Scientist: A largely helical site, with greasy side chains interspersed among asparagines and arginines, poses a chemical problem: how do you cover the hydrocarbon without stranding polar groups away from water? The target is a phasin domain-containing protein from Betaproteobacteria, and the binder has 67 residues.

Target: MSNQVSFNPESYQKYVSDIRKLVSNINEINQKIISSNQDYATESYKAYEEHMQALMSSKNPMDYFNINRRYVQESSSRFQRLLTKRYSLFDELSKKLMDQNNIMFLFPQQIQDAILKFRQSGKMDMLNPDLWSKFTNMLTNRV

Starting binder: DNGFDGEVDYNKVKLMKFMEESKKLQKEILELLEIVEDEDSSEEEKEEAKKKIKKILIKLIELRINA

Structure prediction before any mutation:
């Protein structure tokens, strides 16, 4: 029996607040990922419809080349913006995880090291399927 | 020409499963936090809830990586 709690009640309140903030931050980033995917799909469908309308209105074979070239360029640019956004969101998540040190200490050291390594690489290399597969395997095999 | 629509449908289903699982895990964490926050909970109940929260946080991060 212990009526003397060695832990301050305020420490439980801080723990709860820190976890609520972490969950809120993860949820916000998840919503941004969902929104970016939906925006990309919507913009891609609209661009396709506009492209087909431009082809149907064209009466000049040279216009076909220019119309198709413009569509490819715009589609490539749109895809690059999606990739940049996804990278930025994942970087934001890793930063928020690192900023909550008292929560990070709850994770096994291997998971902490994997998050730090992701932050240090910090570039398009994390979109490489092979590097990404190695990162996820490290996290799942040593949970 | 309709291959674009088929790929979008597959990704939509995958995204919806990701959203559903993420919401479920977040709800479980919030329920466990009520145990930690409740003054009537014993220290043993609070520590057990913290252990469960840790496991769910790992799953939530793991889910995020695989999306």
């Amino acid at each position: 029996m212990s009526n003397q709690v060695s832990f301050n009640p305020e420490s439980y309140q801080k723990y709860v607040s820190d976890i609520r903030k972490l969950v809120s931050n993860i949820n916000e980033i998840n919503q941004k990922i969902i929104s970016s995917n939906q925006d990309y799909a919507t913009e891609s469908y609209k661009a396709y419809e506009e492209h087909m309308q431009a082809l149907m209105s064209s009466k000049n074979p040279m216009d076909y080349f220019n119309i198709n070239r413009r569509y490819v360029q715009e589609s490539s640019s749109r895809f690059q913006r999606l990739l940049t956004k996804r990278y930025s969101l994942f970087d934001e998540l890793s930063k928020k995880l690192m900023d909550q040190n008292n929560i990070m200490f709850l994770f096994p050291q291997q998971i902490q090291d994997a998050i730090l390594k992701f932050r240090q690489s910090g570039k398009m290399d994390m979109l490489n399927p092979d590097l990404w597969s190695k990162f996820t395997n490290m996290l799942t095999n040593r949970v | 020409d309709n291959g674009f629509d088929g790929e979008v449908d597959y990704n939509k289903v995958k995204l919806m499963k990701f959203m559903e699982e993420s919401k479920k895990l977040q709800k479980e964490i919030l329920e466990l936090l009520e145990i930690v926050e409740d003054e009537d909970s014993s220290e043993e109940e609070k520590e057990e809830a913290k252990k469960k929260i840790k496991k769910i946080l790992i799953k939530l991060i793991e889910l995020r990586i695989n999306a």

Colleague: All structures and outcomes here are computational estimates, and none has been measured. Each design is compared with its parent, the best so far.

Scientist: Which way does binding move with E37D and E47K together?

Colleague: Downward, in the prediction, so neither is kept. Binder Glu37 in the first helix gets shorter, and Glu47 in the second reverses charge. Neither design has a reliable placement on the target, so contacts can't explain the drop.

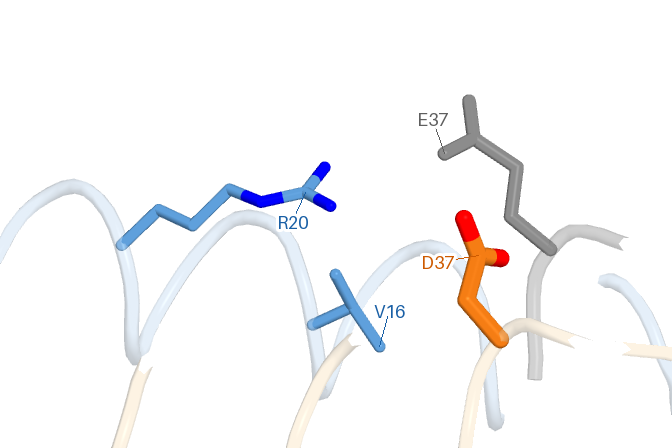
E37D near target Val16 and Arg20, with the old side chain gray, the new one orange and target residues blue. Throughout, dashed lines are the polar contacts of just the one model drawn; the description keeps to bonds found in a majority of the models.

Scientist: Is the I65Q version a better binder than the parent?

Colleague: No, it's predicted to be poorer, and Ile65 stays. A branched hydrocarbon near the end of the binder's second helix becomes a polar amide, but what either touches is uncertain.

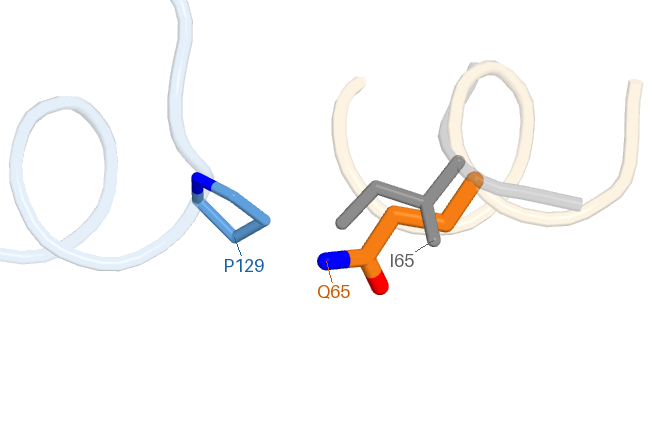
I65Q with target Pro129.

Scientist: Do F18K and E37K improve affinity?

Colleague: No, computed affinity drops, and both are discarded. Lysines replace a ring and an acid on the binder's first helix. With the docking unresolved, I can't blame either one.

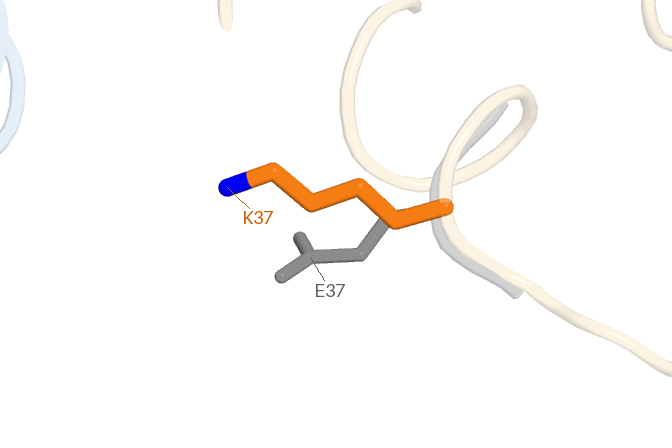
F18K and E37K are represented by a close-up of E37K, with no target residue near enough to draw.

Scientist: Would you expect F4A to loosen the hold?

Colleague: No, the predicted hold is about the same, and the parent stays. Losing this ring near the binder's N-terminus leaves the placement unsettled.

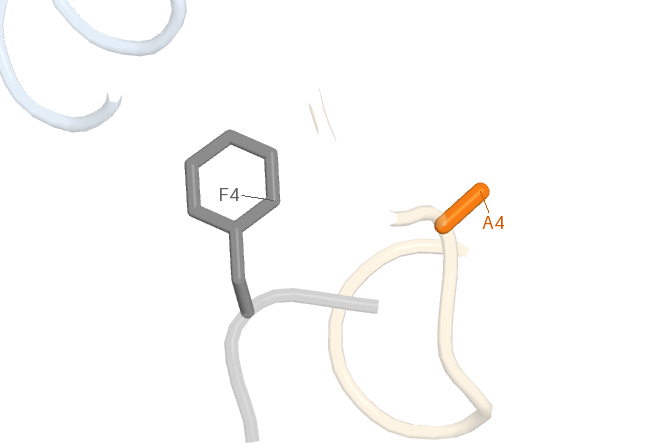
F4A, with no target residue close enough to show.

Scientist: Where does L57F take binding?

Colleague: Down, according to the model, so Leu57 remains. Phenylalanine is bulkier and more rigid, which could be awkward in the binder's second helix, but there are no trustworthy contacts to check that against.

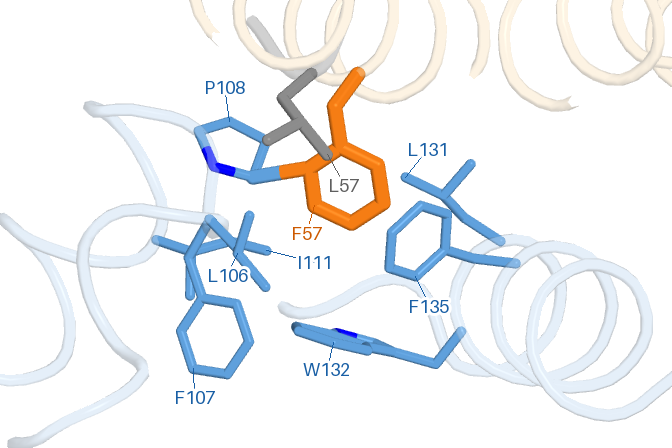
L57F among target residues including Leu106, Phe107 and Trp132.

Scientist: Do K54F and L60V make a better binder?

Colleague: No, a poorer one by prediction, and neither carries forward. The binder's second helix gains a ring and a valine, which generally suits helices less than leucine does. The pose is still uncertain, and their effects can't be separated.

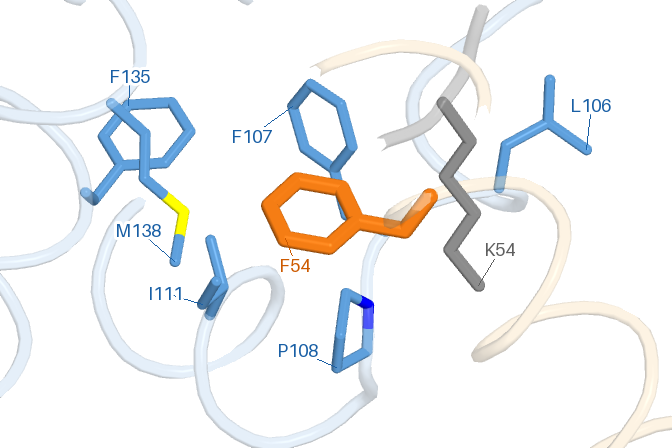
K54F near target Leu106, Phe107 and Phe135.

Scientist: Does A67S improve affinity?

Colleague: Yes, predicted affinity improves, and this becomes the parent. The binder now has a credible pose. Yet Ser67, which adds a hydroxyl at its C-terminal tip, makes no consistent target contact, so its contacts don't explain the gain.

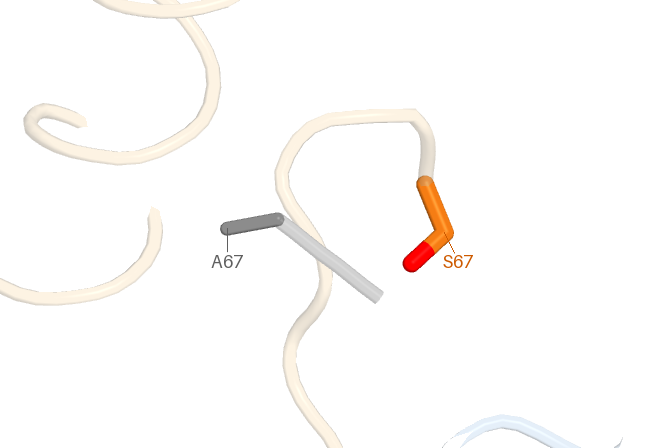
A67S, with no target residue within drawing range.

Scientist: Would Q26E loosen the hold?

Colleague: Yes, the modelled hold loosens greatly, so Gln26 stays. From the binder's first helix, it rests against target Val23 and Asn27 and hydrogen-bonds to the latter. With glutamate, the pose becomes unreliable. The shape is similar, so losing a hydrogen-bond donor or partly burying a charge is the likely cost.

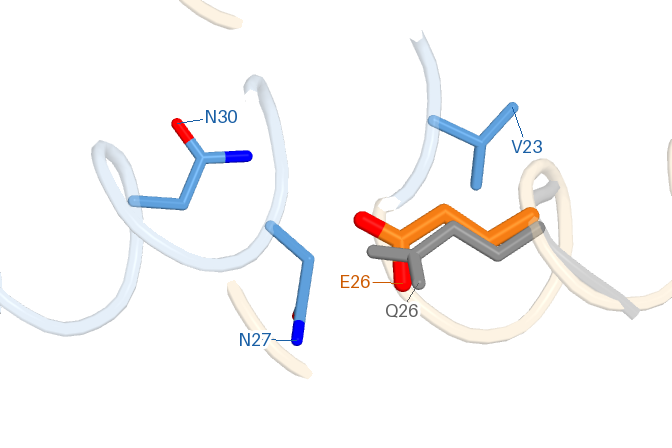
Q26E beside target Val23, Asn27 and Asn30.

Scientist: Which direction does binding go with S22N and K54E?

Colleague: Sharply downward, as computed, and the pair is rejected. In the parent, binder Ser22 on the first helix hydrogen-bonds to target Asn30, while binder Lys54 lies against target Leu106. The new design has no dependable pose, and either mutation could be responsible.

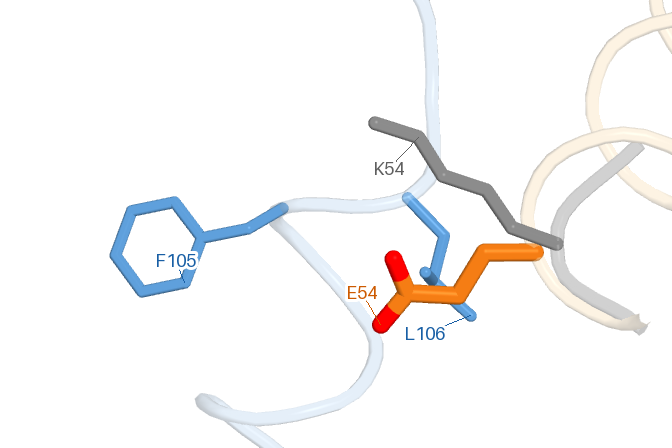
K54E, one of the pair, near target Phe105 and Leu106.

Scientist: Is a design with K50R and I65A better than the parent?

Colleague: No, it's predicted to be far poorer, so we keep the parent. Binder Lys50, in the second helix, lies along target Tyr12 and Tyr15, while binder Ile65 only grazes target Ile33, Asn37 and Arg86. One mutation broadens a charged tip and the other removes hydrocarbon. Together they leave the docking uncertain.

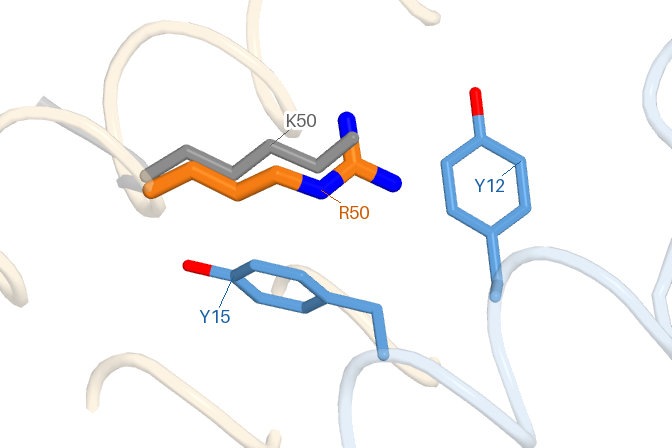
K50R with target Tyr12 and Tyr15.

Scientist: Does K54E alone improve affinity?

Colleague: No, predicted affinity drops steeply, the pose is again unreliable, and Lys54 is retained. Lysine can lay its hydrocarbon stem on target Leu106 and keep its charge in water, whereas shorter glutamate may bring its charge too close to that greasy surface. This mutation could account for the earlier loss without S22N.

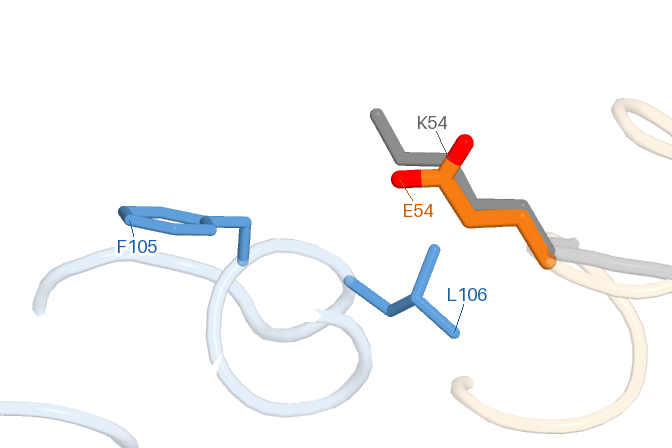
K54E next to target Phe105 and Leu106.

Scientist: Would you expect I65A alone to loosen the hold?

Colleague: Yes, greatly in the model, so Ile65 stays. Its light contacts with target Ile33, Asn37 and Arg86 hardly explain why alanine leaves no convincing pose. Since glutamine also fared worse, nonpolar bulk may matter here. The effect of K50R alone remains unknown.

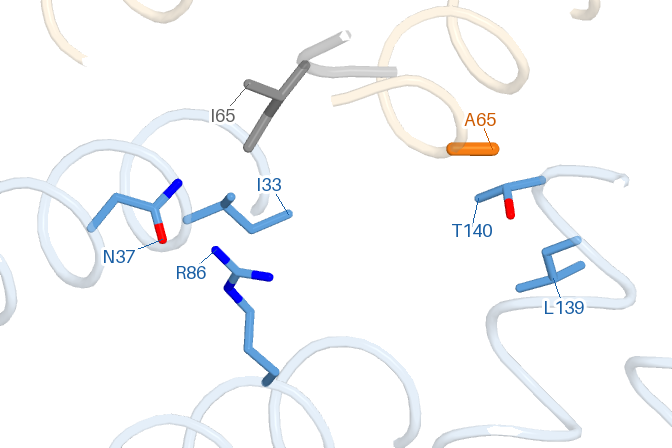
I65A near target Ile33, Asn37 and Arg86.

Scientist: How does binding move with S22N and R64Q?

Colleague: Strongly upward, in the prediction, giving a new parent with both. Binder Asn22 keeps serine's hydrogen bond to target Asn30 and also nestles against it. Binder Arg64, late in the second helix, had no stable contact, whereas Gln64 sits against target Ile26 and Asn30. Elsewhere, binder Phe18, Lys55 and Ile58 gain contacts with target Ile33, Leu139 and Trp132, respectively. Neutral amides plausibly suit this partly polar patch, but neither mutation can take the credit alone.

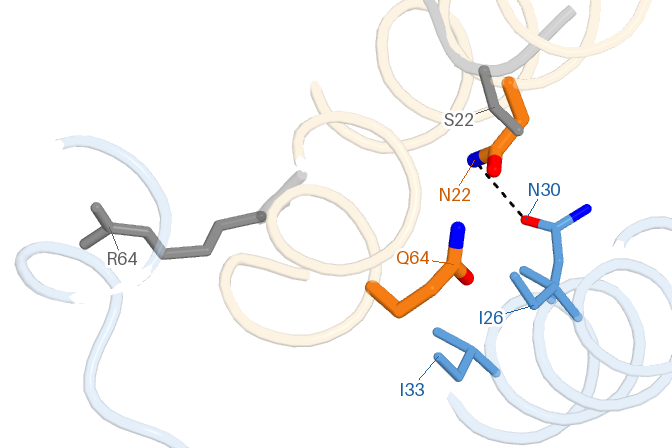
R64Q and S22N with target Ile26, Asn30 and Ile33.

Scientist: Is the N11F version a better binder?

Colleague: No, they're predicted to be on par, and the parent stands. Asn11, in the binder's first helix, had no lasting contact. Phenylalanine reaches target Asn37 and Ala41, but binder Ile58 loses target Trp132. The gain and loss may cancel.

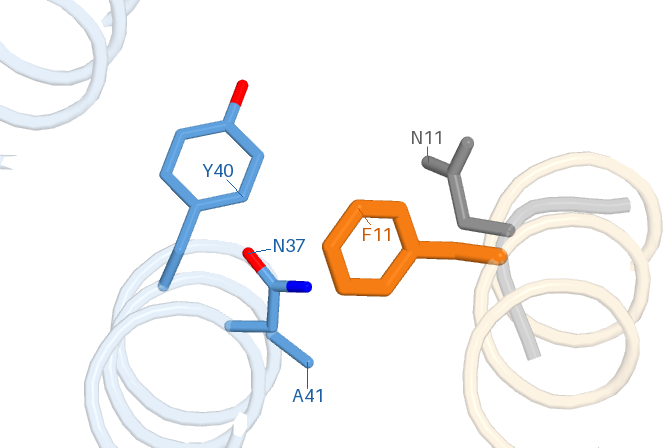
N11F near target Asn37, Tyr40 and Ala41.

Scientist: Does K54A improve affinity?

Colleague: Yes, computed affinity improves, and this becomes the parent. Lysine touched target Leu106, while alanine meets both Leu106 and Phe107. Binder Leu33, Ile53 and Leu57 gain target Arg20, Tyr15 and Phe107, respectively, although binder Phe4, Phe18 and Asn22 lose packing against target Ser44, Ile33 and Asn30. A small, uncharged group may let the helix settle closer. That fits the losses with glutamate and phenylalanine, though the latter came with L60V.

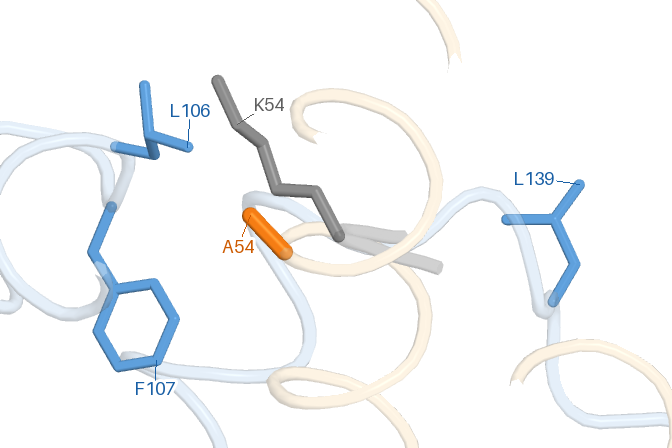
K54A with target Leu106, Phe107 and Leu139.

Scientist: Would L33D loosen the hold?

Colleague: Yes, the predicted hold is much looser, so Leu33 stays. From the binder's first helix, it covers target Val16, Ile19 and Arg20. With aspartate, no reliable pose remains. An acid might seem a good partner for arginine, but it probably pays heavily for losing water beside two hydrophobic residues, and it favors helices less.

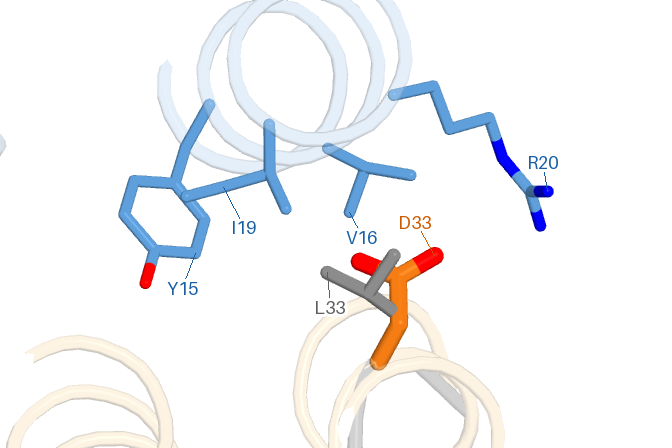
L33D among target Tyr15, Val16, Ile19 and Arg20.

Scientist: Which design is best overall?

Colleague: The one carrying S22N, K54A, R64Q and A67S. It has a confidently modelled interface and is predicted to bind far better than the start.

Its sequence is: DNGFDGEVDYNKVKLMKFMEENKKLQKEILELLEIVEDEDSSEEEKEEAKKKIAKILIKLIELQINS

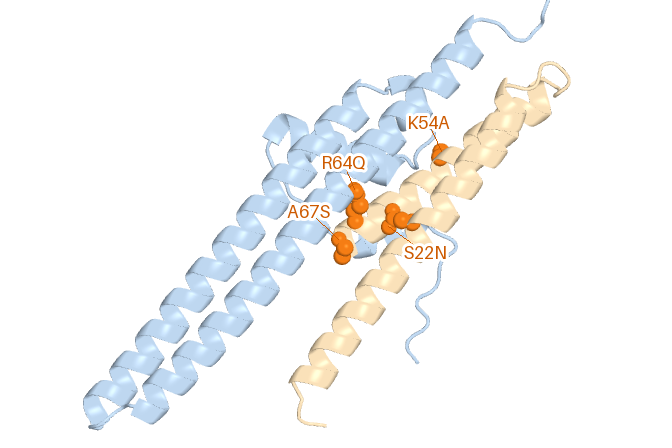
The final complex, with the target pale blue, the binder pale orange and side chains that differ from the start as orange spheres.

Scientist: So what does this target want from a binder?

Colleague: The predictions favor nonpolar side chains along both binder helices. Leu33 covers target Val16 and Ile19, while Leu57, Ile58, Ile61 and Ile65 share a surface that includes target Phe90, Phe107 and Trp132. Beside target Leu106 and Phe107, small Ala54 is preferred. Smaller contributions are less certain: binder Lys50 lies on target Tyr12 and Tyr15, but no single mutation isolates its value.

At the polar patch, the predictions favor neutral amides. Binder Gln26 hydrogen-bonds to target Asn27, and binder Asn22 and Gln64, which arrived together, both bond to target Asn30. Gln64 also bonds to the backbone of target Ile26. Binder Ser67 ends up bonding to target Arg86 through its backbone, which leaves the role of its hydroxyl unclear.

They argue against acids at binder positions 26, 33 and 54, and against shrinking Ile65 or making it polar. Nor should extra rings be assumed to help, since none of the designs that added one improves predicted binding.